# Swap by Swap: A Minibinder on a YtkA-like Domain

The target is a YtkA-like domain-containing protein from a viral metagenome.

Target sequence: MANSYLKGQTIKIEGRFSENGTAVDPAIVYVRTLNPANVAVDHAYGALPNDVTKVAAGHYRYDLLLDVSGTWTYRVEGAGTHVTAMEGVVTAHAPAWALW

Starting minibinder sequence: EEEEEEIEVEVEIDENGNIRIVVTMPARPAAAPAAPRARLPLEEVRPGEYRATVTVGGRTETQTIRPGESRRFRFRVLRLR

Predicted complex (target, then binder):
């Protein structure tokens, strides 16, 4: 049974920030998303609607809902006192019944 | 000075098929150069079996993952000060 289906799924995107092996909290933390329709959204820790949570020192989580089929880009970013970023790509496929 | 820094990507799929991606990245004071990029196409290649392909800094690693498993991808990058 072929079931390559990620649309409608929520994926936990987590970022850990370290300096010399020790967890650090950047002054500013973002998870930025770009959906398959080229809609970009910035999700900031500490900003409403509080969709970025701090799990532990230096460790943050955003739950990404894959509600559009196609390629999603996300970027986990620290800024201010500590700077780094990492981009990721996740592909959401339409379910077989939705192609109809 | 140049030092090797480790970037780690962990992909976990729980017994119910829920997906979790954890990226561990070095951060430093002051403005940094362009961030490394990671790509993670996650495809179900057979019922219950996923293929994760992670690309960081031009290097690509591929592993298969089933529910209840996790995989770690580790990449060494040079960091200039």
């Amino acid at each position: 049974m072929a079931n390559s289906y990620l649309k409608g799924q929520t994926i936990k995107i987590e970022g850990r920030f370290s300096e010399n092996g020790t967890a650090v909290d950047p002054a500013i933390v973002y998870v930025r998303t770009l959906n398959p329709a080229n809609v970009a959204v910035d999700h900031a820790y500490g900003a409403l609607p509080n969709d970025v949570t701090k799990v532990a020192a230096g460790h943050y989580r955003y739950d990404l809902l894959l509600d559009v089929s196609g390629t999603w880009t996300y970027r986990v970013e620290g800024a201010g006192t500590h700077v780094t970023a990492m981009e990721g790509v996740v592909t959401a496929h339409a379910p077989a019944w939705a192609l109809w | 000075e140049e030092e090797e820094e480790e970037i780690e990507v962990e992909v976990e799929i729980d017994e119910n098929g829920n997906i979790r991606i954890v990226v561990t990245m070095p951060a430093r004071p002051a403005a940094a150069p362009a961030a490394p990029r990671a790509r993670l196409p996650l495809e179900e290649v057979r019922p219950g079996e996923y293929r994760a392909t992670v690309t960081v800094g031009g290097r690509t690693e591929t592993q298969t993952i089933r529910p209840g498993e996790s995989r770690r991808f580790r990449f060494r990058v040079l960091r200039l000060r």

Every structure here is modelled, and every effect on binding is a computational call based on how a structure prediction model scored the interface; nothing was measured.

## Strands 3 and 2

Q: The first step is E44Q. Binder Glu44, on strand 3, only grazes target Asn3, Ser4 and Tyr5. What happens when its charge goes but its polarity stays?

A: The swap ranks about the same as the starting design, which remains the best design so far. Gln44 now rests against target Ser4, while binder Gly17 loses its backbone hydrogen bond to target Gln9. Gln is close to Glu in size and still polar, which may be why so little changes.

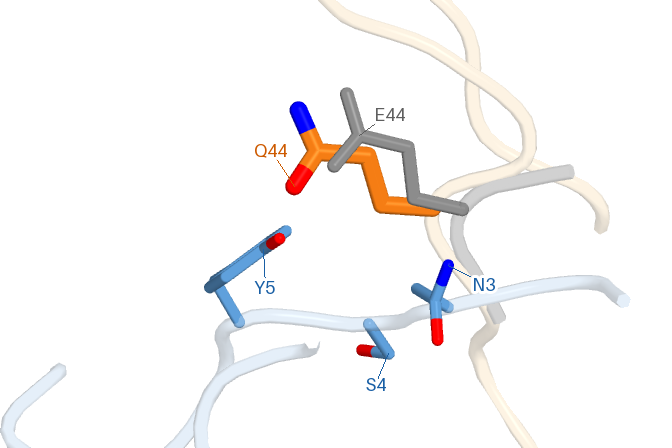
Close-up of E44Q with target Asn3, Ser4 and Tyr5; the old side chain is gray, the new one orange and the target's residues blue. Here and below, any dashes link polar atoms that lie close in one sampled model; only those that persist from model to model count as bonds in the text.

Q: Next comes I21R. Binder Ile21 lies mid-strand 2, sharing backbone hydrogen bonds with target Lys12 and Glu14 while its oily side chain sits against target Ile13. Can a long, charged Arg take its place?

A: I21R is predicted to bind worse than the best design so far, and it is not kept. The model no longer places the binder with confidence, so there are no new contacts to read. Arg is much bulkier than Ile, and that extra size may be hard to fit here.

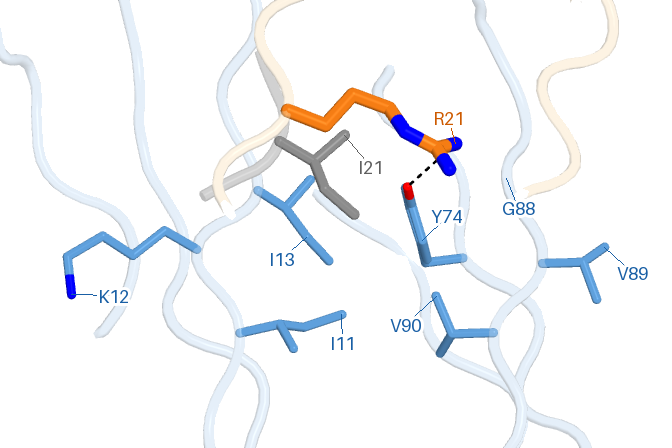
Close-up of I21R with the nearby target residues, among them Ile11, Lys12, Ile13 and Tyr74.

Q: Further along strand 2, the step is M25Y. Binder Met25 touches target Phe17, Val76, Thr84, Ala85 and Met86, and its backbone pairs with target Arg16 and Ser18. Would an aromatic ring do the same job?

A: This swap is predicted to destabilize the complex, so Met25 stays. Again the pose is too uncertain to show what Tyr25 would touch. One possible reason is that Met is slim and flexible, whereas Tyr brings a rigid ring and a polar hydroxyl into a largely oily group of neighbors.

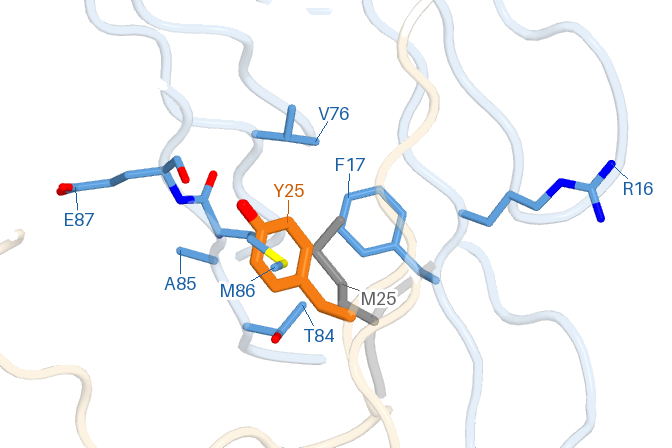
Close-up of M25Y, laid onto the earlier design's pose, with target Phe17, Val76, Thr84, Ala85 and Met86.

## The loop between strands 2 and 3

Q: Now A35E. Binder Ala35 sits in the loop leading to strand 3, where its small side chain meets target Ala85. What does a longer, negatively charged residue do here?

A: A35E ranks higher, and it is carried forward into the best design so far. Glu35 makes only a light contact with target Arg75, but their opposite charges may help. Other contacts appear too: binder Ala27 meets target His82, binder Ala34 makes a backbone hydrogen bond to target Arg75, and binder Pro36 rests on target Glu87.

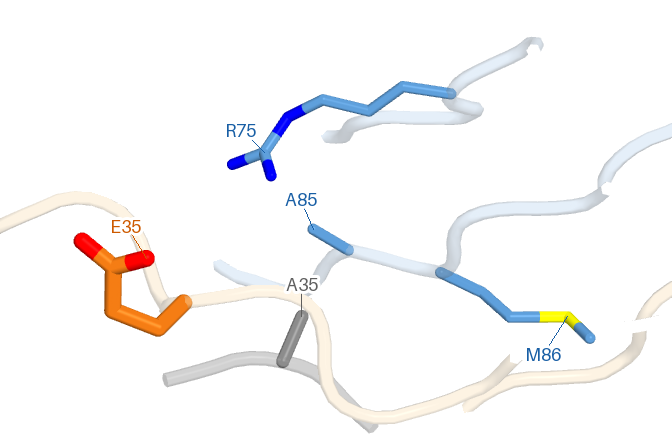
Close-up of A35E with target Arg75, Ala85 and Met86.

Q: The next step is R28N, at the start of the same loop. Binder Arg28 shares a backbone-to-backbone hydrogen bond with target Val83, and no steady side-chain contact is seen. Does the side chain matter?

A: Hardly, by this prediction: R28N ranks level with the best design so far and is not adopted. Asn28 keeps the same backbone bond to target Val83. Since that bond does not depend on the side chain, trading a large charged group for a small polar one may cost little.

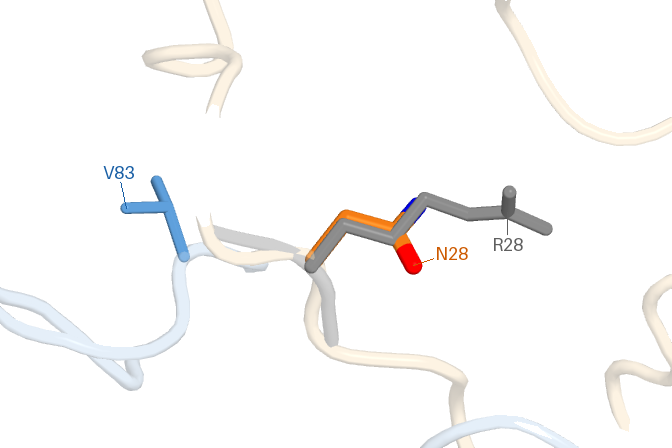
Close-up of R28N with target Val83.

## Strand 2 and its neighbor, strand 1

Q: Back on strand 2, the step is V22P. Binder Val22 lies against target Glu14 and Arg16. Can Pro fill the position?

A: V22P is predicted to bind far worse, and Val22 remains. The modelled complex loses its confident arrangement, leaving no contacts to compare. Pro generally fits poorly within a strand, so the swap may disturb the strand itself as well as the contact Val22 made.

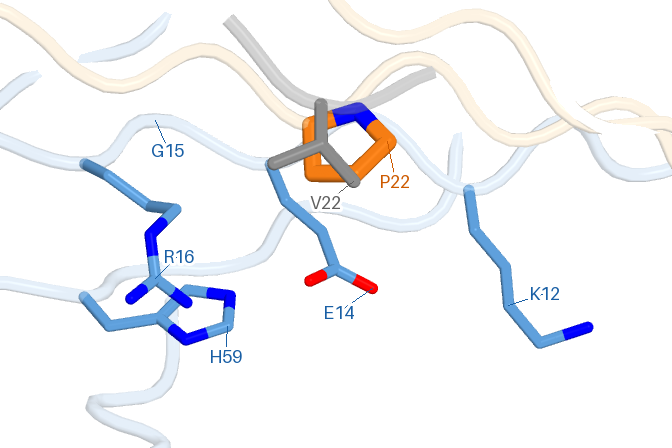
Close-up of V22P, laid onto the earlier design's pose, with target residues including Glu14, Arg16 and His59.

Q: V9I moves to strand 1. Binder Val9 has no steady contact with the target. Does a slightly larger oily residue change anything?

A: Very little: it is computed to be neutral and is left out. Ile9 has no steady target contact either. Elsewhere, binder Leu40 gains a contact with target Met86, while binder Arg20 no longer lies against target Glu14. Val and Ile are close relatives, which fits the even result.

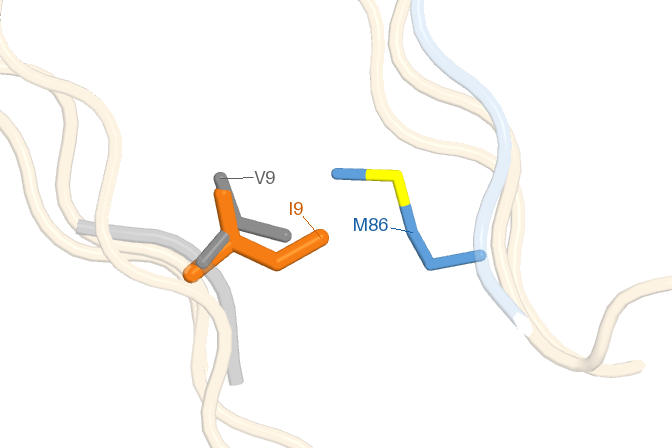
Close-up of V9I with target Met86.

Q: On strand 2 once more, the step is V23T. Binder Val23 pairs through its backbone with target Glu14 and Arg16, and its side chain touches target Met86. What if that side chain keeps its approximate size but turns polar?

A: V23T is predicted to stabilize the complex, and it joins A35E in the best design so far. Thr23 keeps all the contacts Val23 had, so the contacts do not explain the gain. They do show that a hydroxyl can be accommodated beside target Met86.

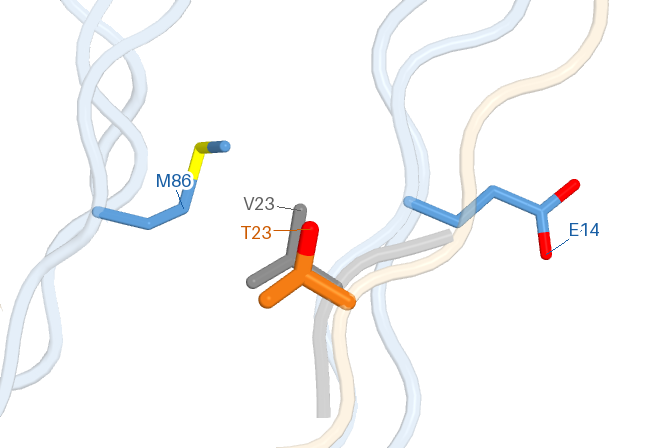
Close-up of V23T with target Glu14 and Met86.

## Strand 3 and the preceding loop

Q: L40P is tried on strand 3. Binder Leu40 shares backbone hydrogen bonds with target Glu87 and Val89. What becomes of this pairing with Pro?

A: The swap is computed to be strongly unfavorable, and Leu40 is retained. The model finds no dependable placement for the complex. Pro has less capacity for backbone hydrogen bonding than Leu, a likely handicap where the strand pairs directly with the target.

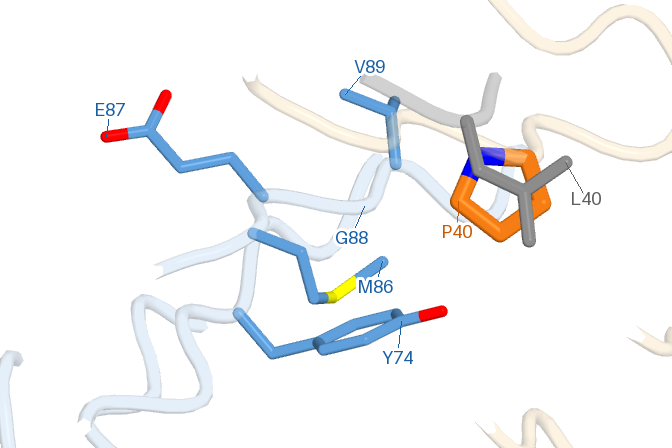
Close-up of L40P, laid onto the earlier design's pose, with target residues including Met86, Glu87 and Val89.

Q: The same position now receives L40K. Leu40 still pairs with target Glu87 and Val89 through its backbone. Lys can do that too, so is a charged side chain acceptable?

A: It ranks far lower than the best design so far, which again keeps Leu40. The pose is uncertain, so even the backbone pairing cannot be confirmed. Lys replaces an oily side chain with a charged one, and this spot may not tolerate that change.

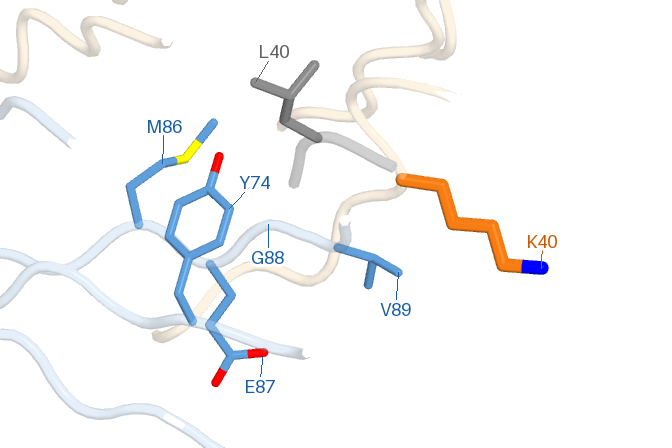
Close-up of L40K with target residues including Met86, Glu87 and Val89.

Q: In the loop just after strand 2, the step is A27G. Binder Ala27 touches target Phe17, His82 and Thr84, and its backbone pairs with target Ser18. Is that single methyl group dispensable?

A: Apparently not: A27G is predicted to bind far worse and is dropped. No reliable set of contacts remains to inspect. Gly has no side chain to rest against those three target residues, and it is also more flexible, so either loss of contact or loss of rigidity could contribute.

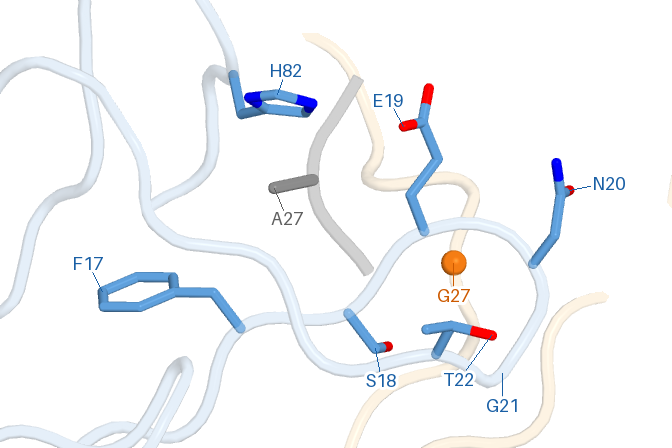
Close-up of A27G, laid onto the earlier design's pose, with target residues including Phe17, Ser18 and His82.

Q: Strand 3 returns with L40I. The starting point is again Leu40, paired with target Glu87 and Val89. How does another oily side chain of the same size compare?

A: L40I ranks about the same, so Leu40 holds its place. Ile40 preserves both backbone partners and adds a contact with target Met86. Keeping the side chain oily and similar in size probably explains why this swap is tolerated, though the added contact brings no predicted gain.

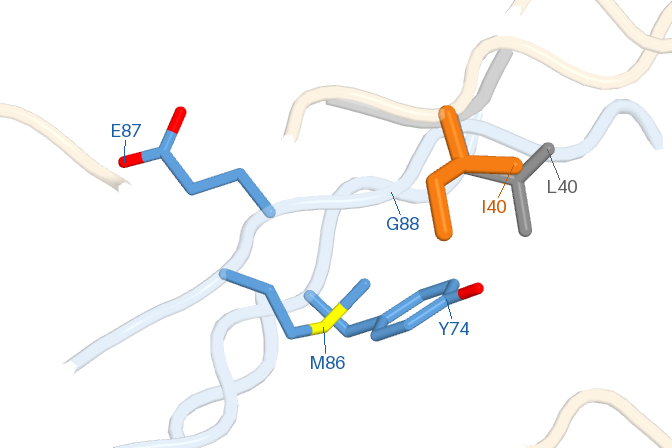
Close-up of L40I with target Tyr74, Met86, Glu87 and Gly88.

## The middle of strand 2 and the far part of strand 3

Q: I21W revisits the middle of strand 2. In the best design so far, binder Ile21 pairs through its backbone with target Lys12 and Glu14. Does a large aromatic side chain work here?

A: I21W is predicted to destabilize the complex severely, and Ile21 stays. Once more, no trustworthy pose emerges. Trp is oily, so a lack of oiliness is not an obvious explanation; like Arg in the earlier swap, it is far bulkier than Ile, and size may be the shared problem.

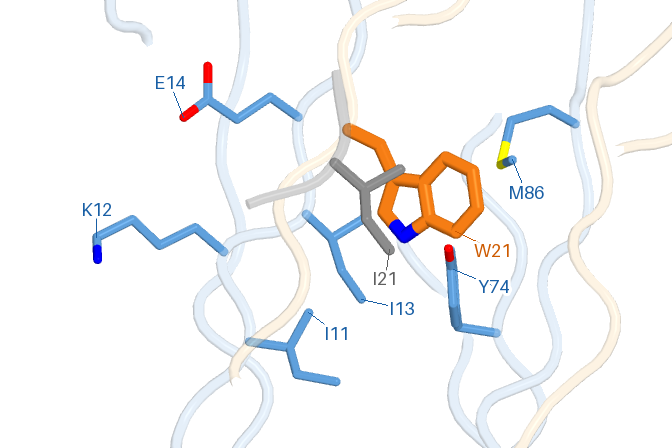
Close-up of I21W, laid onto the earlier design's pose, with target residues including Ile11, Lys12, Ile13 and Glu14.

Q: The step at the far part of strand 3 is E44M. In the current best, binder Glu44 lies against target His93. What if it becomes oily?

A: The swap ranks far lower, and Glu44 is kept. Met44 shifts to target Ser4, and binder Ile7 gains target Met86. Meanwhile, binder Ala27 loses target His82, Ala30 loses target Val83, and Ala34 loses its backbone hydrogen bond to target Arg75. Gln was tolerated here earlier, so the loss of polarity may matter more than the loss of charge.

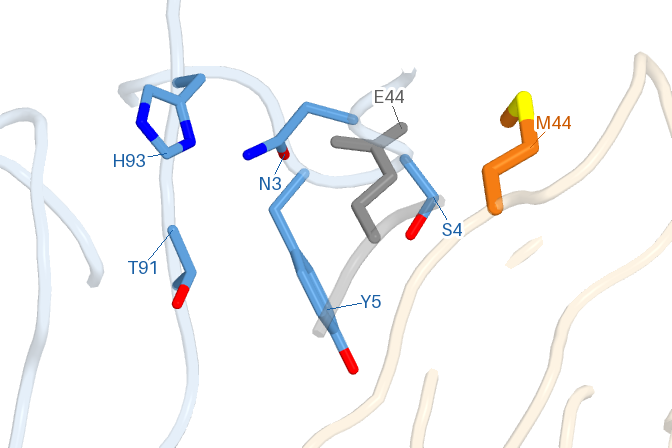
Close-up of E44M with target Asn3, Ser4, Tyr5, Thr91 and His93.

Q: P41A is also on strand 3. Binder Pro41 comes only lightly near target Val89. Does trimming it to Ala make a difference?

A: It does: P41A is computed to be favorable and joins A35E and V23T in the best design so far. Ala41 has the same light contact with target Val89, and binder Ala34 even loses its backbone hydrogen bond to target Arg75. The contacts therefore do not account for the gain; Ala may simply suit a strand better than Pro.

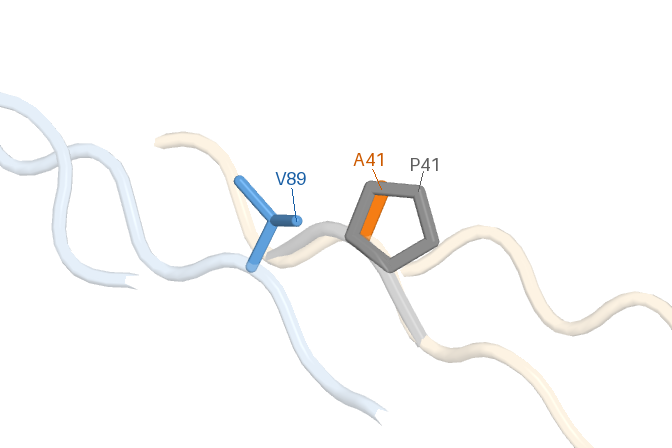
Close-up of P41A with target Val89.

## The outlying loop and the loop after strand 2

Q: P47Y falls in a loop where binder Pro47 has no steady contact with the target. Can a large aromatic residue reach something useful?

A: Not in this model. P47Y ranks level with the best design so far and is not carried forward. Tyr47 finds no steady target contact either, in keeping with the flat result.

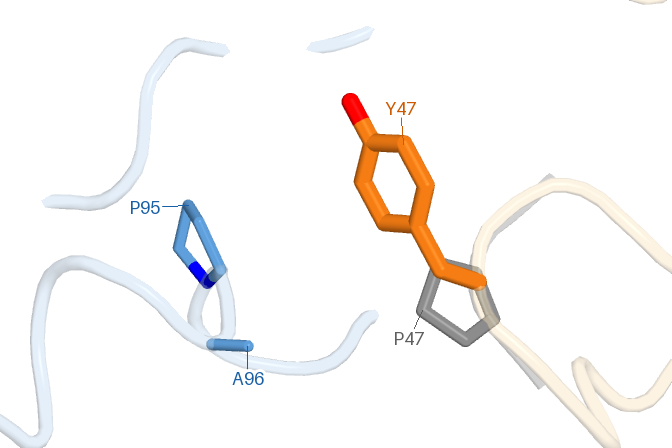
Close-up of P47Y with target Pro95 and Ala96.

Q: R28N is tried again, now with A35E, V23T and P41A in place. Binder Arg28 still pairs with target Val83 through its backbone. Does the new background alter the answer?

A: The outcome is unchanged: about equal, with Arg28 retained. Asn28 makes the same backbone bond to target Val83. Both backgrounds suggest that this side chain has little influence.

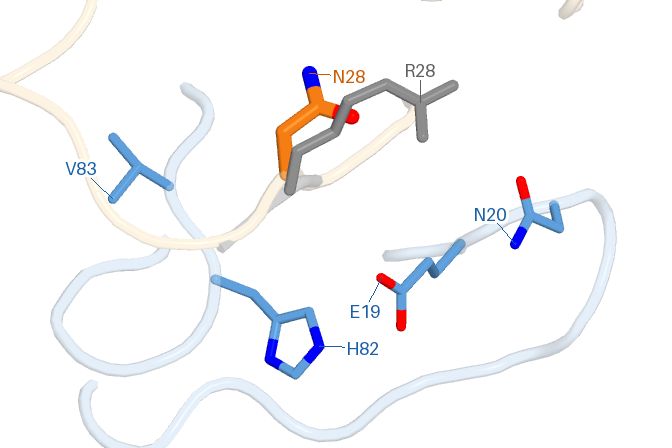
Close-up of R28N in the later background, with target Glu19, Asn20, His82 and Val83.

Q: A27L enlarges the loop residue that Gly replaced earlier. Binder Ala27 touches target Phe17, His82 and Thr84 and pairs with target Ser18. Does more oily surface help?

A: A27L ranks about the same, so Ala27 stays. Leu27 keeps those contacts and adds target Glu19, Val24, Pro26 and Val83. Binder Ala30 also pairs with target Thr81, and Ala34 regains its bond to target Arg75 and touches target Val83. The larger side chain reaches more of the target, yet the contacts do not explain why the ranking stays flat.

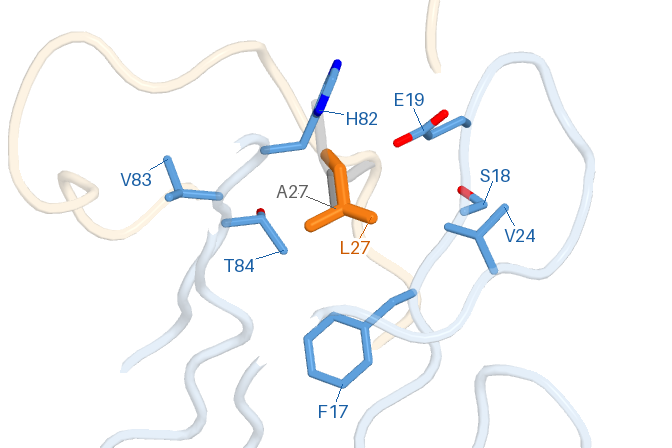
Close-up of A27L with target residues including Phe17, Glu19, His82, Val83 and Thr84.

## The design that remains

The overall best design carries A35E, V23T and P41A. Together they are predicted to bind far better than the starting design, and the modelled interface is confident.

Final binder sequence: EEEEEEIEVEVEIDENGNIRIVTTMPARPAAAPAEPRARLALEEVRPGEYRATVTVGGRTETQTIRPGESRRFRFRVLRLR

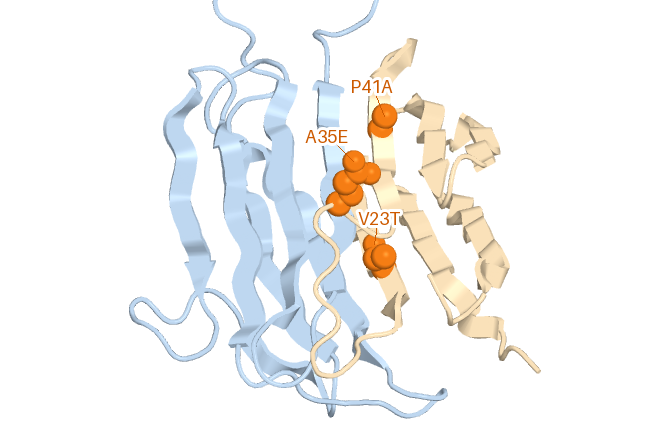
The whole final complex, with the target pale blue, the binder pale orange and the side chains that differ from the start shown as orange spheres.

## What this target wants from a binder

The predictions favor a binder that lines its strands 2 and 3 up with the target's own strands. On strand 2, binder residues 19 to 25 run along target Ile11 to Ser18. Position 21 favors compact, oily Ile; the bulkier Arg and Trp both fare worse. Position 22 favors Val over Pro, and position 25 favors flexible Met over Tyr. At 23, Thr outranks Val, for reasons the contacts leave open. Arg20, never varied, forms a modelled salt bridge with target Glu14.

On strand 3, position 40 wants an oily side chain, Leu or Ile, beside target Met86 and Glu87; Lys and Pro are both strongly disfavored. Position 41 prefers Ala to Pro, and position 44 seems to want a polar residue, Glu or Gln, rather than Met. Arg39, also untested, forms a salt bridge with target Glu87.

In the connecting loop, position 27 needs at least a small side chain: Ala and Leu rank alike, while Gly fails badly in the model. Glu is favored over Ala at 35, perhaps through its charge near target Arg75. Position 28 tolerates Arg or Asn, since its predicted bond comes from the backbone.

The main things to avoid are Pro at strand positions 22, 40 and 41, bulk at 21, and charge at 40. Swaps at positions 9 and 47, which have no steady target contact, change little, so the predictions give no reason to expect much from them.